An arginine on one helix of the target, a DUF7698 domain-containing protein from Prevotellaceae, sits against the CDR3 loop of the starting nanobody and hydrogen-bonds to its backbone.

Target: MEHIEYFDLIHSNPNKRKEVVSEEWTIFDAYESSVSSGSPILNFYKDVNLPEVPKLVDLMQRFGIGEFSLSFTSPTLQYTLWEFCNAGCIITGIREIPELYTDGERTAPIPAITLAIHY

Starting nanobody: QVKLEESGGGLVQAGRSLRLSCAASEHISRNYVMGWFRQAPGKERESVAVIVLADGRTSYADSVKGRFTISRDNAKKTLYLQMNSLKPEDTAVYYCAAYRFFSRDYDSWGQGTQVTVSS

Here is the predicted structure of the unmutated complex.
């Protein structure tokens, strides 16, 4: 899992956590879910709000995130992928990632669509 | 809610060592970040050492790197801070704290234990 310096600061600094805005929380929740589950890559387990996509890509660029994946499914997944591509991402393939960890359970592999962020 | 209790503080001469313990009321899952914080009189509480339980990643304040070591036991009910080469500027009340993933704030704090380092 890629090390994200800003999120380590959030883990260690209660005052910084109070300053986190909603779009940053979307990425931070995905980061913690990915760390918890042992994912090798930042993975979004939850559906992404379409209007947030441009801001999420901008924030991920600022955080130095070069790639991520989506494992959620929804009836609008095609439009979510389209929005990520319009915001500058490239769909790179499909890979296995661990399913979301729940306390006391082993994780199994699930498919996820991989995307790269072009700078 | 996990309850935390610190012990091991006291008065010690500069250059000596102390080991702080933090007992948890229950087993701490991998979805926690745990840490040691300290507050000197007239100063803000600062992070000393943090461990992310899911992957074992640690971080330390620059002022304690190489001298302090954070660790936990295999049962994940006790967190330790080994403090070597103590200096008068390490004098503070030391707090154990726990943060569960997906929470907005640290949600468990110990009562604190006084460490006083005399020259």
């Amino acid at each position: 899992m890629e090390h994200i310096e800003y999120f380590d600061l959030i883990h260690s600094n209660p005052n910084k956590r109070k300053e986190v805005v909603s779009e940053e929380w979307t990425i931070f929740d995905a980061y913690e879910s990915s760390v918890s589950s042992g994912s090798p890559i930042l993975n979004f387990y939850k559906d992404v709000n379409l209007p947030e996509v441009p801001k999420l890509v901008d924030l991920m660029q600022r955080f130095g995130i070069g790639e991520f994946s989506l494992s959620f499914t929804s009836p609008t997944l095609q439009y979510t992928l389209w929005e990520f591509c319009n915001a500058g991402c490239i769909i790179t393939g499909i890979r296995e990632i661990p399913e979301l960890y729940t306390d006391g359970e082993r994780t199994a592999p699930i498919p996820a669509i991989t995307l790269a962020i072009h700078y | 809610q996990v309850k935390l209790e610190e012990s091991g503080g006291g008065l010690v001469q500069a250059g000596r060592s102390l080991r702080l313990s933090c007992a948890a009321s229950e087993h701490i899952s991998r979805n926690y970040v745990m840490g040691w914080f300290r507050q000197a009189p007239g100063k803000e509480r600062e992070s000393v050492a943090v461990i992310v339980l899911a992957d074992g990643r640690t971080s330390y304040a620059d002022s304690v790197k190489g001298r302090f070591t954070i660790s936990r036991d295999n049962a994940k009910k006790t967190l330790y801070l080994q403090m070597n080469s103590l200096k008068p500027e390490d004098t503070a009340v030391y707090y154990c704290a726990a943060y569960r993933f997906f929470s907005r704030d640290y949600d468990s704090w110990g009562q604190g234990t006084q460490v006083t380092v005399s020259s």

Numbering is sequential along each chain, not by an antibody scheme. All structures and outcomes here are computed, and none is measured. The arginine is Arg17. Each variant is built on the parent sequence, meaning the best design so far, and edits always refer to the binder.

## Variant 1: F102N

Phe102 in CDR3 packs against target Glu32 and Ser33, and its backbone hydrogen-bonds to Glu32. With F102N, the binder is predicted to bind much more tightly, and the edit is carried forward. Asn102 only grazes target Arg17, Trp25 and Asp29. Elsewhere, binder Tyr99 trades hydrogen bonds with Arg17 and Glu32 for one to the His11 backbone, Val52 meets His11, Arg104 bonds to the Val20 backbone, and Arg57 loses Tyr31. The gain may come from the loop resettling around a smaller, polar residue.

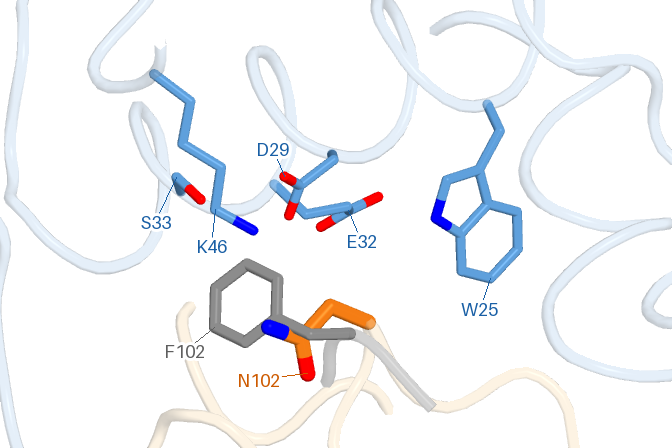
F102N near target Trp25, Asp29, Glu32 and Ser33, with the old side chain gray, the new one orange and target residues blue. Throughout, dashed lines are the polar contacts of just the one model drawn; a bond that most other predictions lack is treated as absent in the text.

## Variant 2: Y106L

Tyr106 in CDR3 rests on target Pro14 and hydrogen-bonds to the His11 backbone. Y106L improves predicted binding and joins the parent sequence. Leucine gives up the hydrogen bond, keeps Pro14 and adds packing on Arg17. A compact aliphatic group probably fits well between the proline ring and the arginine's hydrocarbon stem.

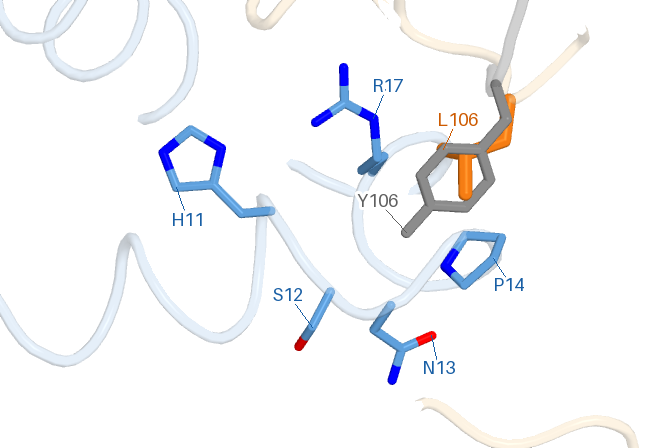
Y106L beside target His11, Pro14 and Arg17.

## Variant 3: F101R

Binder Phe101 in CDR3 lies against target Glu32 and Ser33, with a backbone hydrogen bond to Arg17. The predicted call on F101R is greatly reduced binding, so phenylalanine stays. Arginine keeps the backbone bond and Glu32 but loses Ser33. A flat ring may cover this helix face better than a flexible, charged chain.

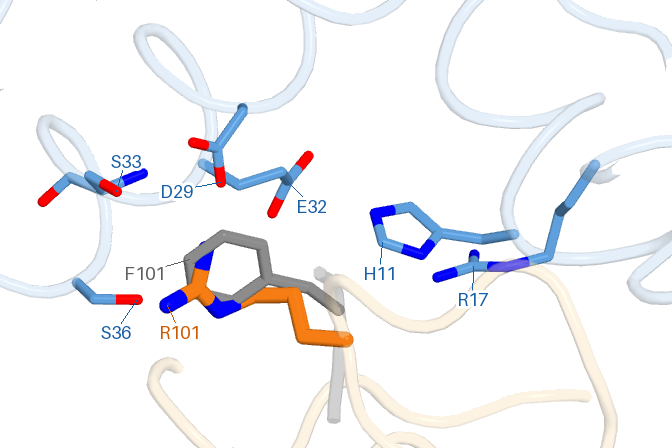
F101R among target Arg17, Glu32 and Ser33.

## Variant 4: D55N

Asp55 in CDR2 touches target Val35. Relative to the parent sequence, D55N is expected to bind worse, and it is dropped. Asparagine still touches Val35, while binder Arg57 gains contacts with His3, Asp8 and His11. The contacts do not explain the decline.

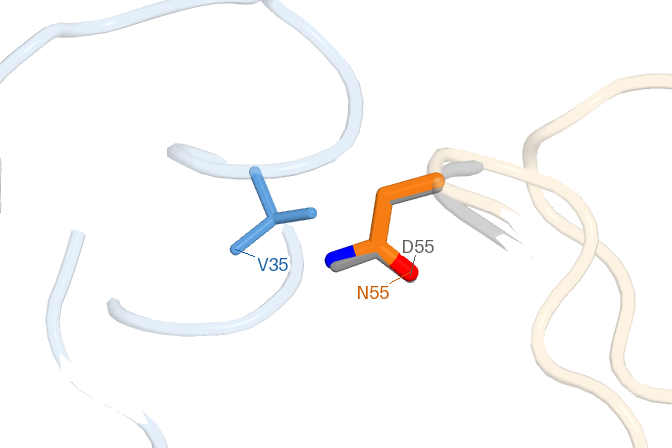
D55N next to target Val35.

## Variant 5: Y99G

Tyr99 in CDR3 packs on target His11 and Arg17 and hydrogen-bonds to the His11 backbone. If Y99G is introduced, the computed verdict is essentially no change, and the parent sequence stands. Glycine makes no lasting contact and binder Leu106 loses Pro14, while Arg104 gains a bond to the Lys18 backbone. Either that compensates, or the tyrosine contributes less than its contacts suggest.

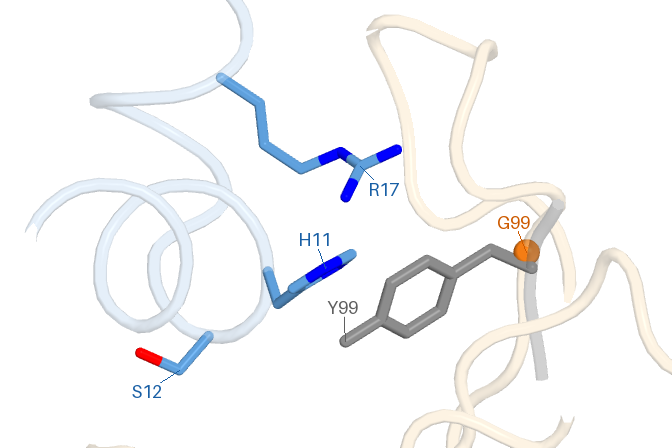
Y99G with target His11, Ser12 and Arg17.

## Variant 6: N102F+R104F

Binder Asn102 brushes target Arg17, Trp25 and Asp29. Arg104, also in CDR3, packs on Trp25 and hydrogen-bonds to the backbones of Arg17 and Val20. N102F+R104F is predicted to be strongly detrimental and is discarded. The model cannot place this binder reliably, so there are no new contacts to read, and the pair alone cannot show which edit is responsible.

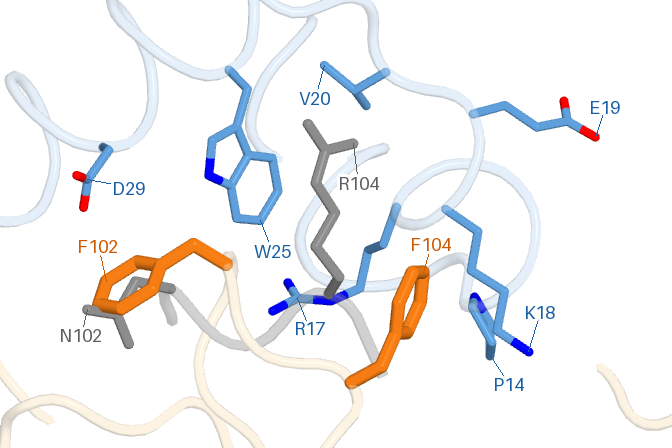
N102F+R104F laid onto the earlier design's pose, near target Arg17, Val20, Trp25 and Asp29.

## Variant 7: N31P

Asn31 in CDR1 hydrogen-bonds to target Ser36 and packs on target Tyr101. With N31P, the modelled binder holds the target less tightly, so asparagine remains. Proline keeps the packing, and binder Phe101 gains Asp29, but the Ser36 bond is gone. Losing the polar amide is a likely cost, and proline may also constrain the loop.

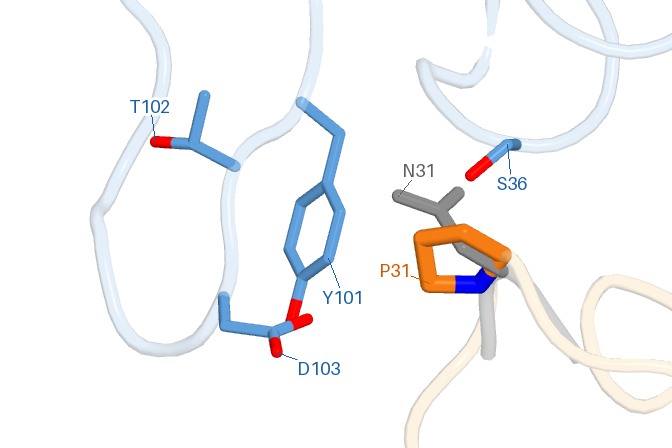
N31P near target Ser36 and Tyr101.

## Variant 8: R104Y+D105W

Binder Arg104 bonds to the target backbone at Arg17 and Val20 and leans on Trp25, while neighboring Asp105 forms a salt bridge with Lys18. R104Y+D105W sharply weakens predicted binding and is not kept. Tyr104 packs on Arg17, Lys18 and Trp25, Trp105 on Lys18, and Tyr99 gains Pro14. This packing apparently fails to repay the lost polar contacts, though the two edits cannot be separated.

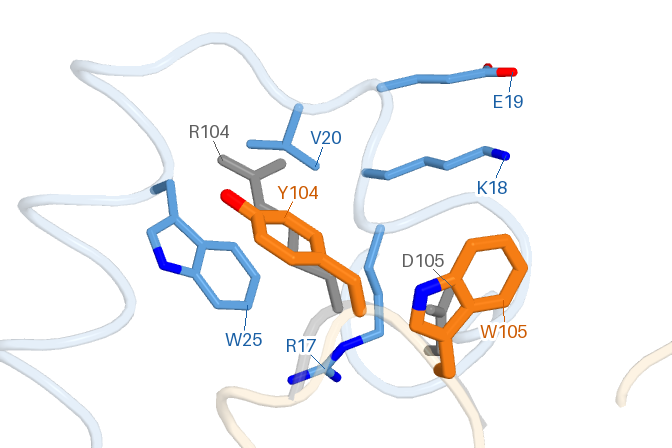
R104Y+D105W beside target Arg17, Lys18, Val20 and Trp25.

## Variant 9: S29R+Y99W

Ser29 in CDR1 hydrogen-bonds to target Asp103, and binder Tyr99 sits against His11 and Arg17. The predicted call on S29R+Y99W is about equal binding, and the parent sequence is unchanged. Arg29 simply packs on Asp103, and Trp99 hardly reaches His11 and Arg17. Binder Arg30 and Asn31 gain target Thr102, but Asn31 loses Ser36 and Tyr101, and Arg100 loses its salt bridge to Asp103. Both positions seem tolerant, unless opposing effects cancel.

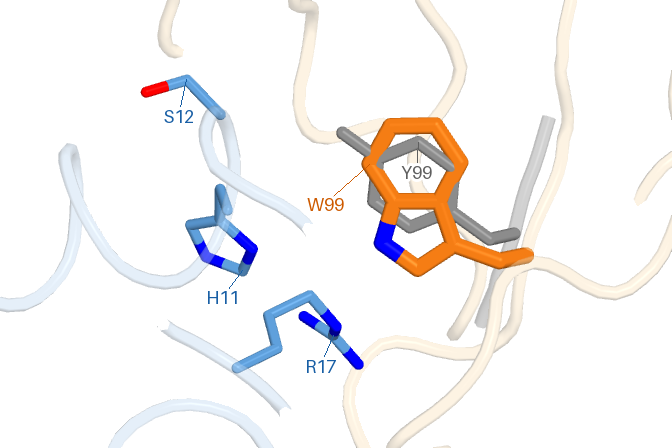
The Y99W edit near target His11, Ser12 and Arg17.

## Variant 10: N31I

Binder Asn31 links target Ser36 and Tyr101. Relative to the parent sequence, N31I is expected to bind far worse, and it is set aside. No dependable pose emerges. Like proline, isoleucine has no side-chain hydrogen bond to offer Ser36, and its branched bulk may also crowd the site.

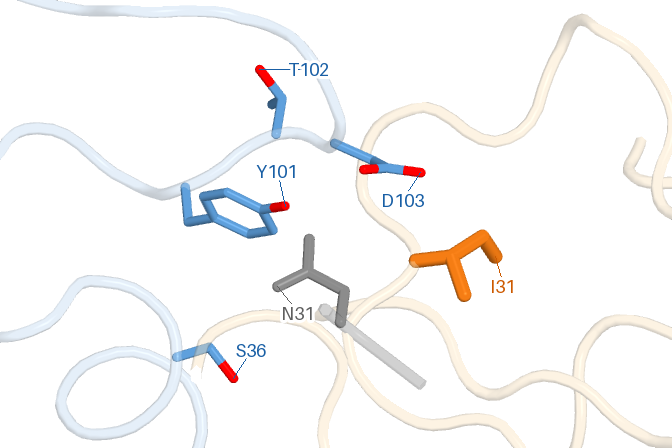
N31I with target Ser36, Tyr101 and Asp103.

## Variant 11: N102D

Binder Asn102 skims target Arg17, Trp25 and Asp29. If N102D is introduced, the computed verdict is little or no change, and asparagine is retained. Aspartate brings its negative charge close to Asp29, and binder Ser29 picks up packing on target Asp103. Any repulsion seems mild, so small size or polarity may matter more here than charge.

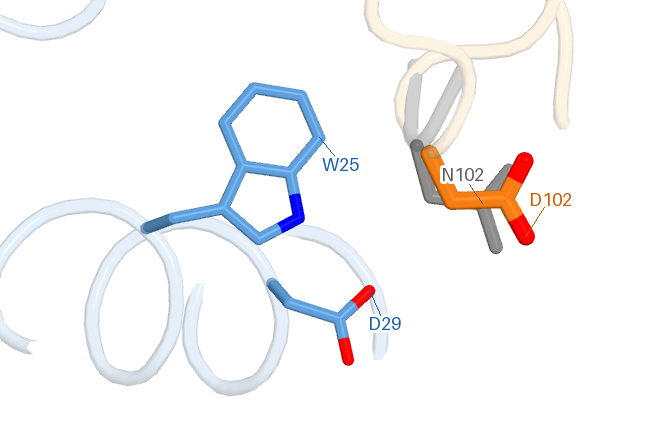
N102D near target Trp25 and Asp29.

## Variant 12: N102F

The same lightly engaged Asn102 now returns to phenylalanine as a single edit. N102F is predicted to be detrimental and is not adopted. The ring just grazes target Arg17, Trp25 and Asp29, without regaining Glu32 and Ser33. A large hydrophobic group with little to bury against is probably a liability, consistent with variants 1 and 6.

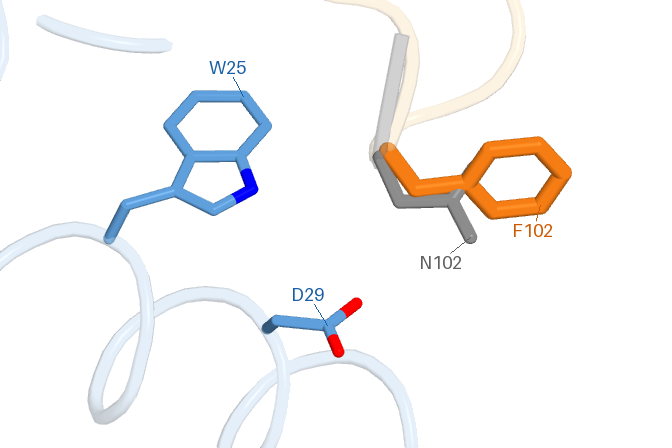
N102F near target Trp25 and Asp29.

## Variant 13: A54L

Ala54 in CDR2 packs against target Ser36. With A54L, the binder is predicted to bind far less tightly, so alanine stays. The complex cannot be modelled with confidence. Plausibly, CDR2 lies so close to the helix that a methyl group fits and leucine does not.

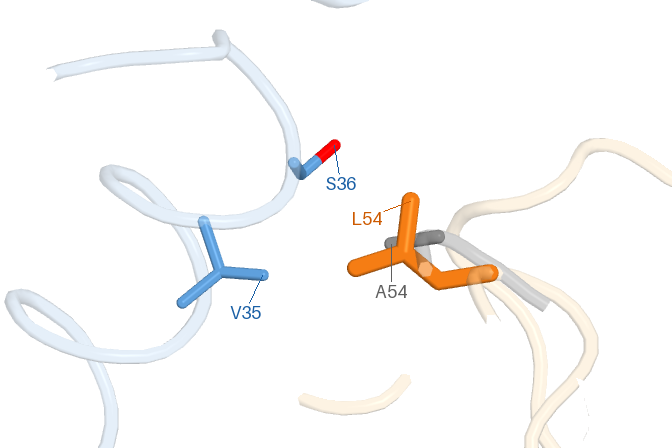
A54L beside target Val35 and Ser36.

## Variant 14: S29N+F101R

Binder Ser29 hydrogen-bonds to target Asp103, while binder Phe101 covers Glu32 and Ser33 and bonds through its backbone to Arg17. S29N+F101R weakens predicted binding and is dropped. Asn29 preserves the Asp103 bond. Arg101 keeps the old contacts and adds a salt bridge to Asp29 and hydrogen bonds to Ser33 and Ser36, and binder Arg30 gains a backbone bond to Ser36. Given variant 3, arginine is the likelier cause, perhaps because its polar contacts do not repay the cost of shedding water.

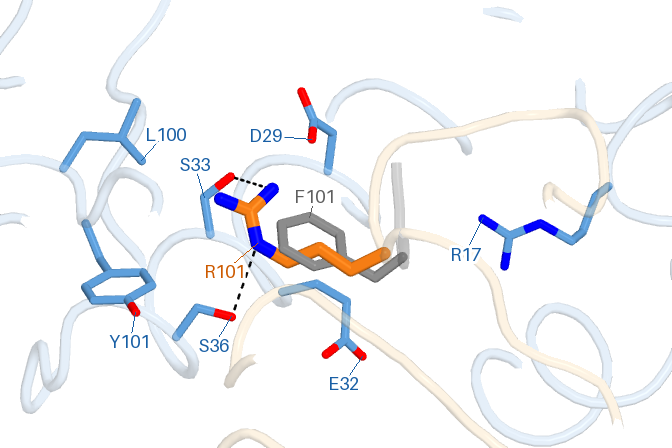
The F101R edit among target Arg17, Asp29, Glu32, Ser33 and Ser36.

## Variant 15: S103F

Binder Ser103 in CDR3 hydrogen-bonds to target Arg17 through its backbone. The predicted call on S103F is greatly reduced binding, and serine is kept. The variant has no trustworthy pose. A bulky ring may prevent the loop from taking the shape that presents its backbone to Arg17.

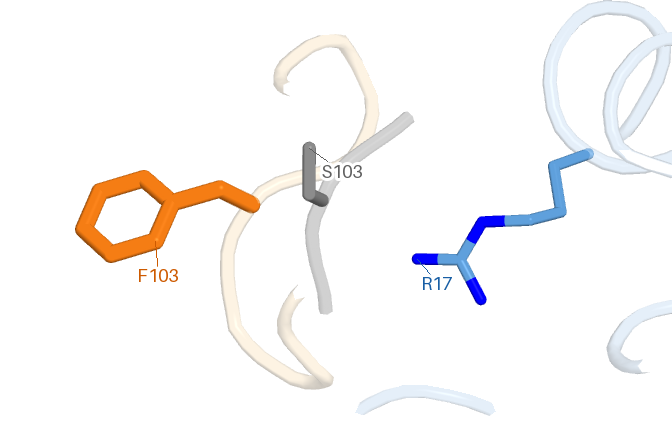
S103F next to target Arg17.

## Variant 16: R104F+L106V

Binder Arg104 contacts target Trp25 and the backbones of Arg17 and Val20, and Leu106 packs on Pro14 and Arg17. Relative to the parent sequence, R104F+L106V is expected to bind better, and both edits are carried forward. Phe104 packs on Arg17, Lys18 and Trp25, while Val106 keeps only Pro14. Binder Tyr99 gains Pro14, and Val50 loses Ser12. The tryptophan and the hydrocarbon stems of arginine and lysine plausibly suit a ring, but neither edit is isolated. Variant 8 has similar packing at 104 and fares poorly, so its hydroxyl or the neighboring edits may make the difference.

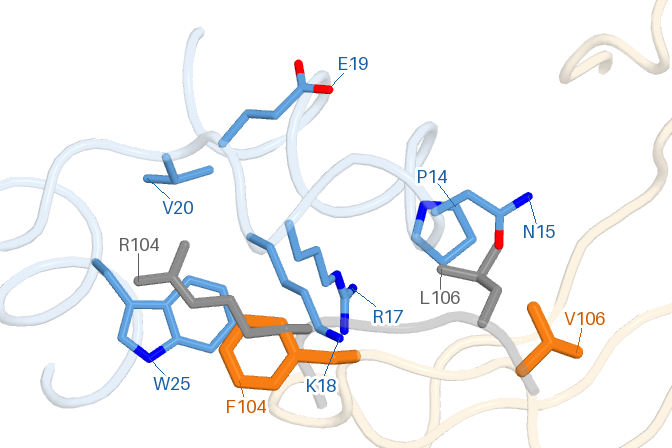
R104F+L106V with target Pro14, Arg17, Lys18 and Trp25.

## Variant 17: R100D

Arg100 in CDR3 forms a salt bridge with target Asp103 and a backbone hydrogen bond with Arg17. If R100D is introduced, the computed verdict is impaired binding, so arginine remains. The backbone bond survives, but the salt bridge goes, and binder Asn31 loses its bonds to target Asp103 and the Tyr101 backbone. Reversing the charge probably unsettles this polar network.

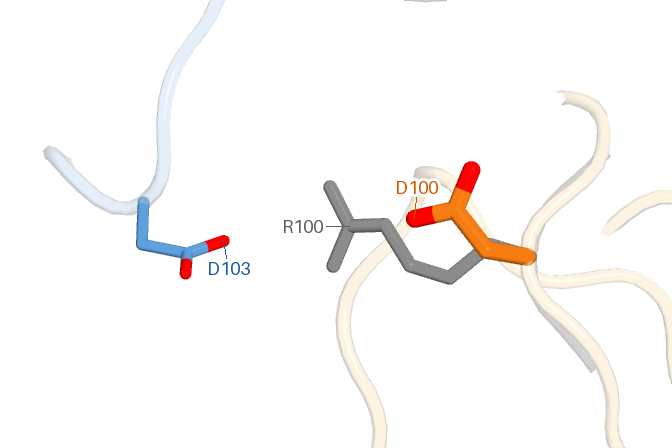
R100D near target Asp103.

## Variant 18: V52Y+F101L

Val52 in CDR2 packs on target His11, and binder Phe101 lies on Glu32 and Ser33 with its backbone bonded to Arg17. V52Y+F101L is predicted to be strongly detrimental and is discarded. Its placement is too uncertain to give contacts. Tyrosine may crowd His11, or leucine may cover the helix poorly, and the pair cannot distinguish these possibilities.

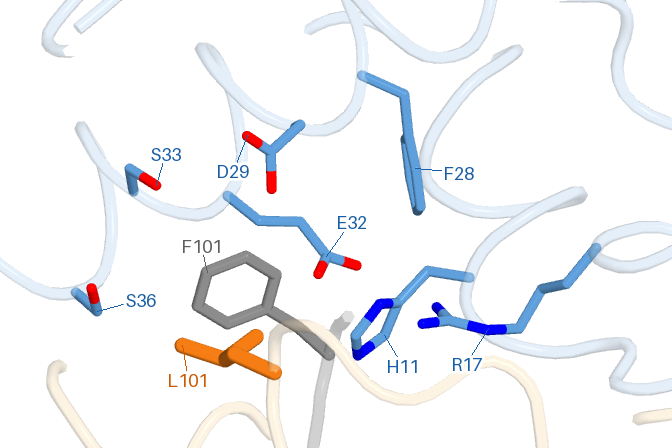
The F101L edit among target Arg17, Glu32 and Ser33.

## What the target wants

The best design overall is variant 16, which differs from the start by F102N+R104F+Y106V. It has a confidently modelled interface and is predicted to bind far better than the starting nanobody.

Final sequence: QVKLEESGGGLVQAGRSLRLSCAASEHISRNYVMGWFRQAPGKERESVAVIVLADGRTSYADSVKGRFTISRDNAKKTLYLQMNSLKPEDTAVYYCAAYRFNSFDVDSWGQGTQVTVSS

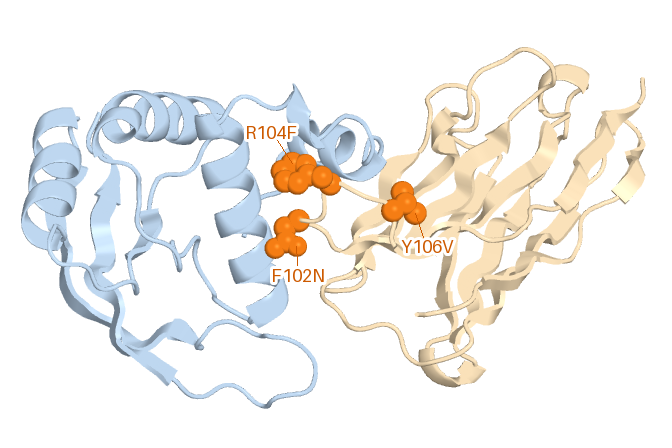
The whole final complex, with the target pale blue, the binder pale orange and side chains that differ from the start as orange spheres.

The predictions favor a CDR3 whose backbone hydrogen-bonds to target Arg17 at binder positions 100, 101 and 103. Position 100 prefers a positive charge facing target Asp103, position 101 a phenylalanine over Glu32 and Ser33, and position 103 a small residue such as serine. Position 102 does best small and polar. Phenylalanine at 104 against Arg17, Lys18 and Trp25 is favored together with valine at 106 on Pro14, while position 99 appears permissive.

Outside CDR3, the models favor asparagine at 31 for hydrogen bonding to target Ser36, alanine at 54 close to the helix, and aspartate at 55. They disfavor bulk at 54, 102 and 103, nonpolar residues at 31, arginine at 101 and a negative charge at 100. The paired edits that remove Asp105's salt bridge or enlarge Val52 also call for caution, and extra contacts alone do not guarantee better predicted binding.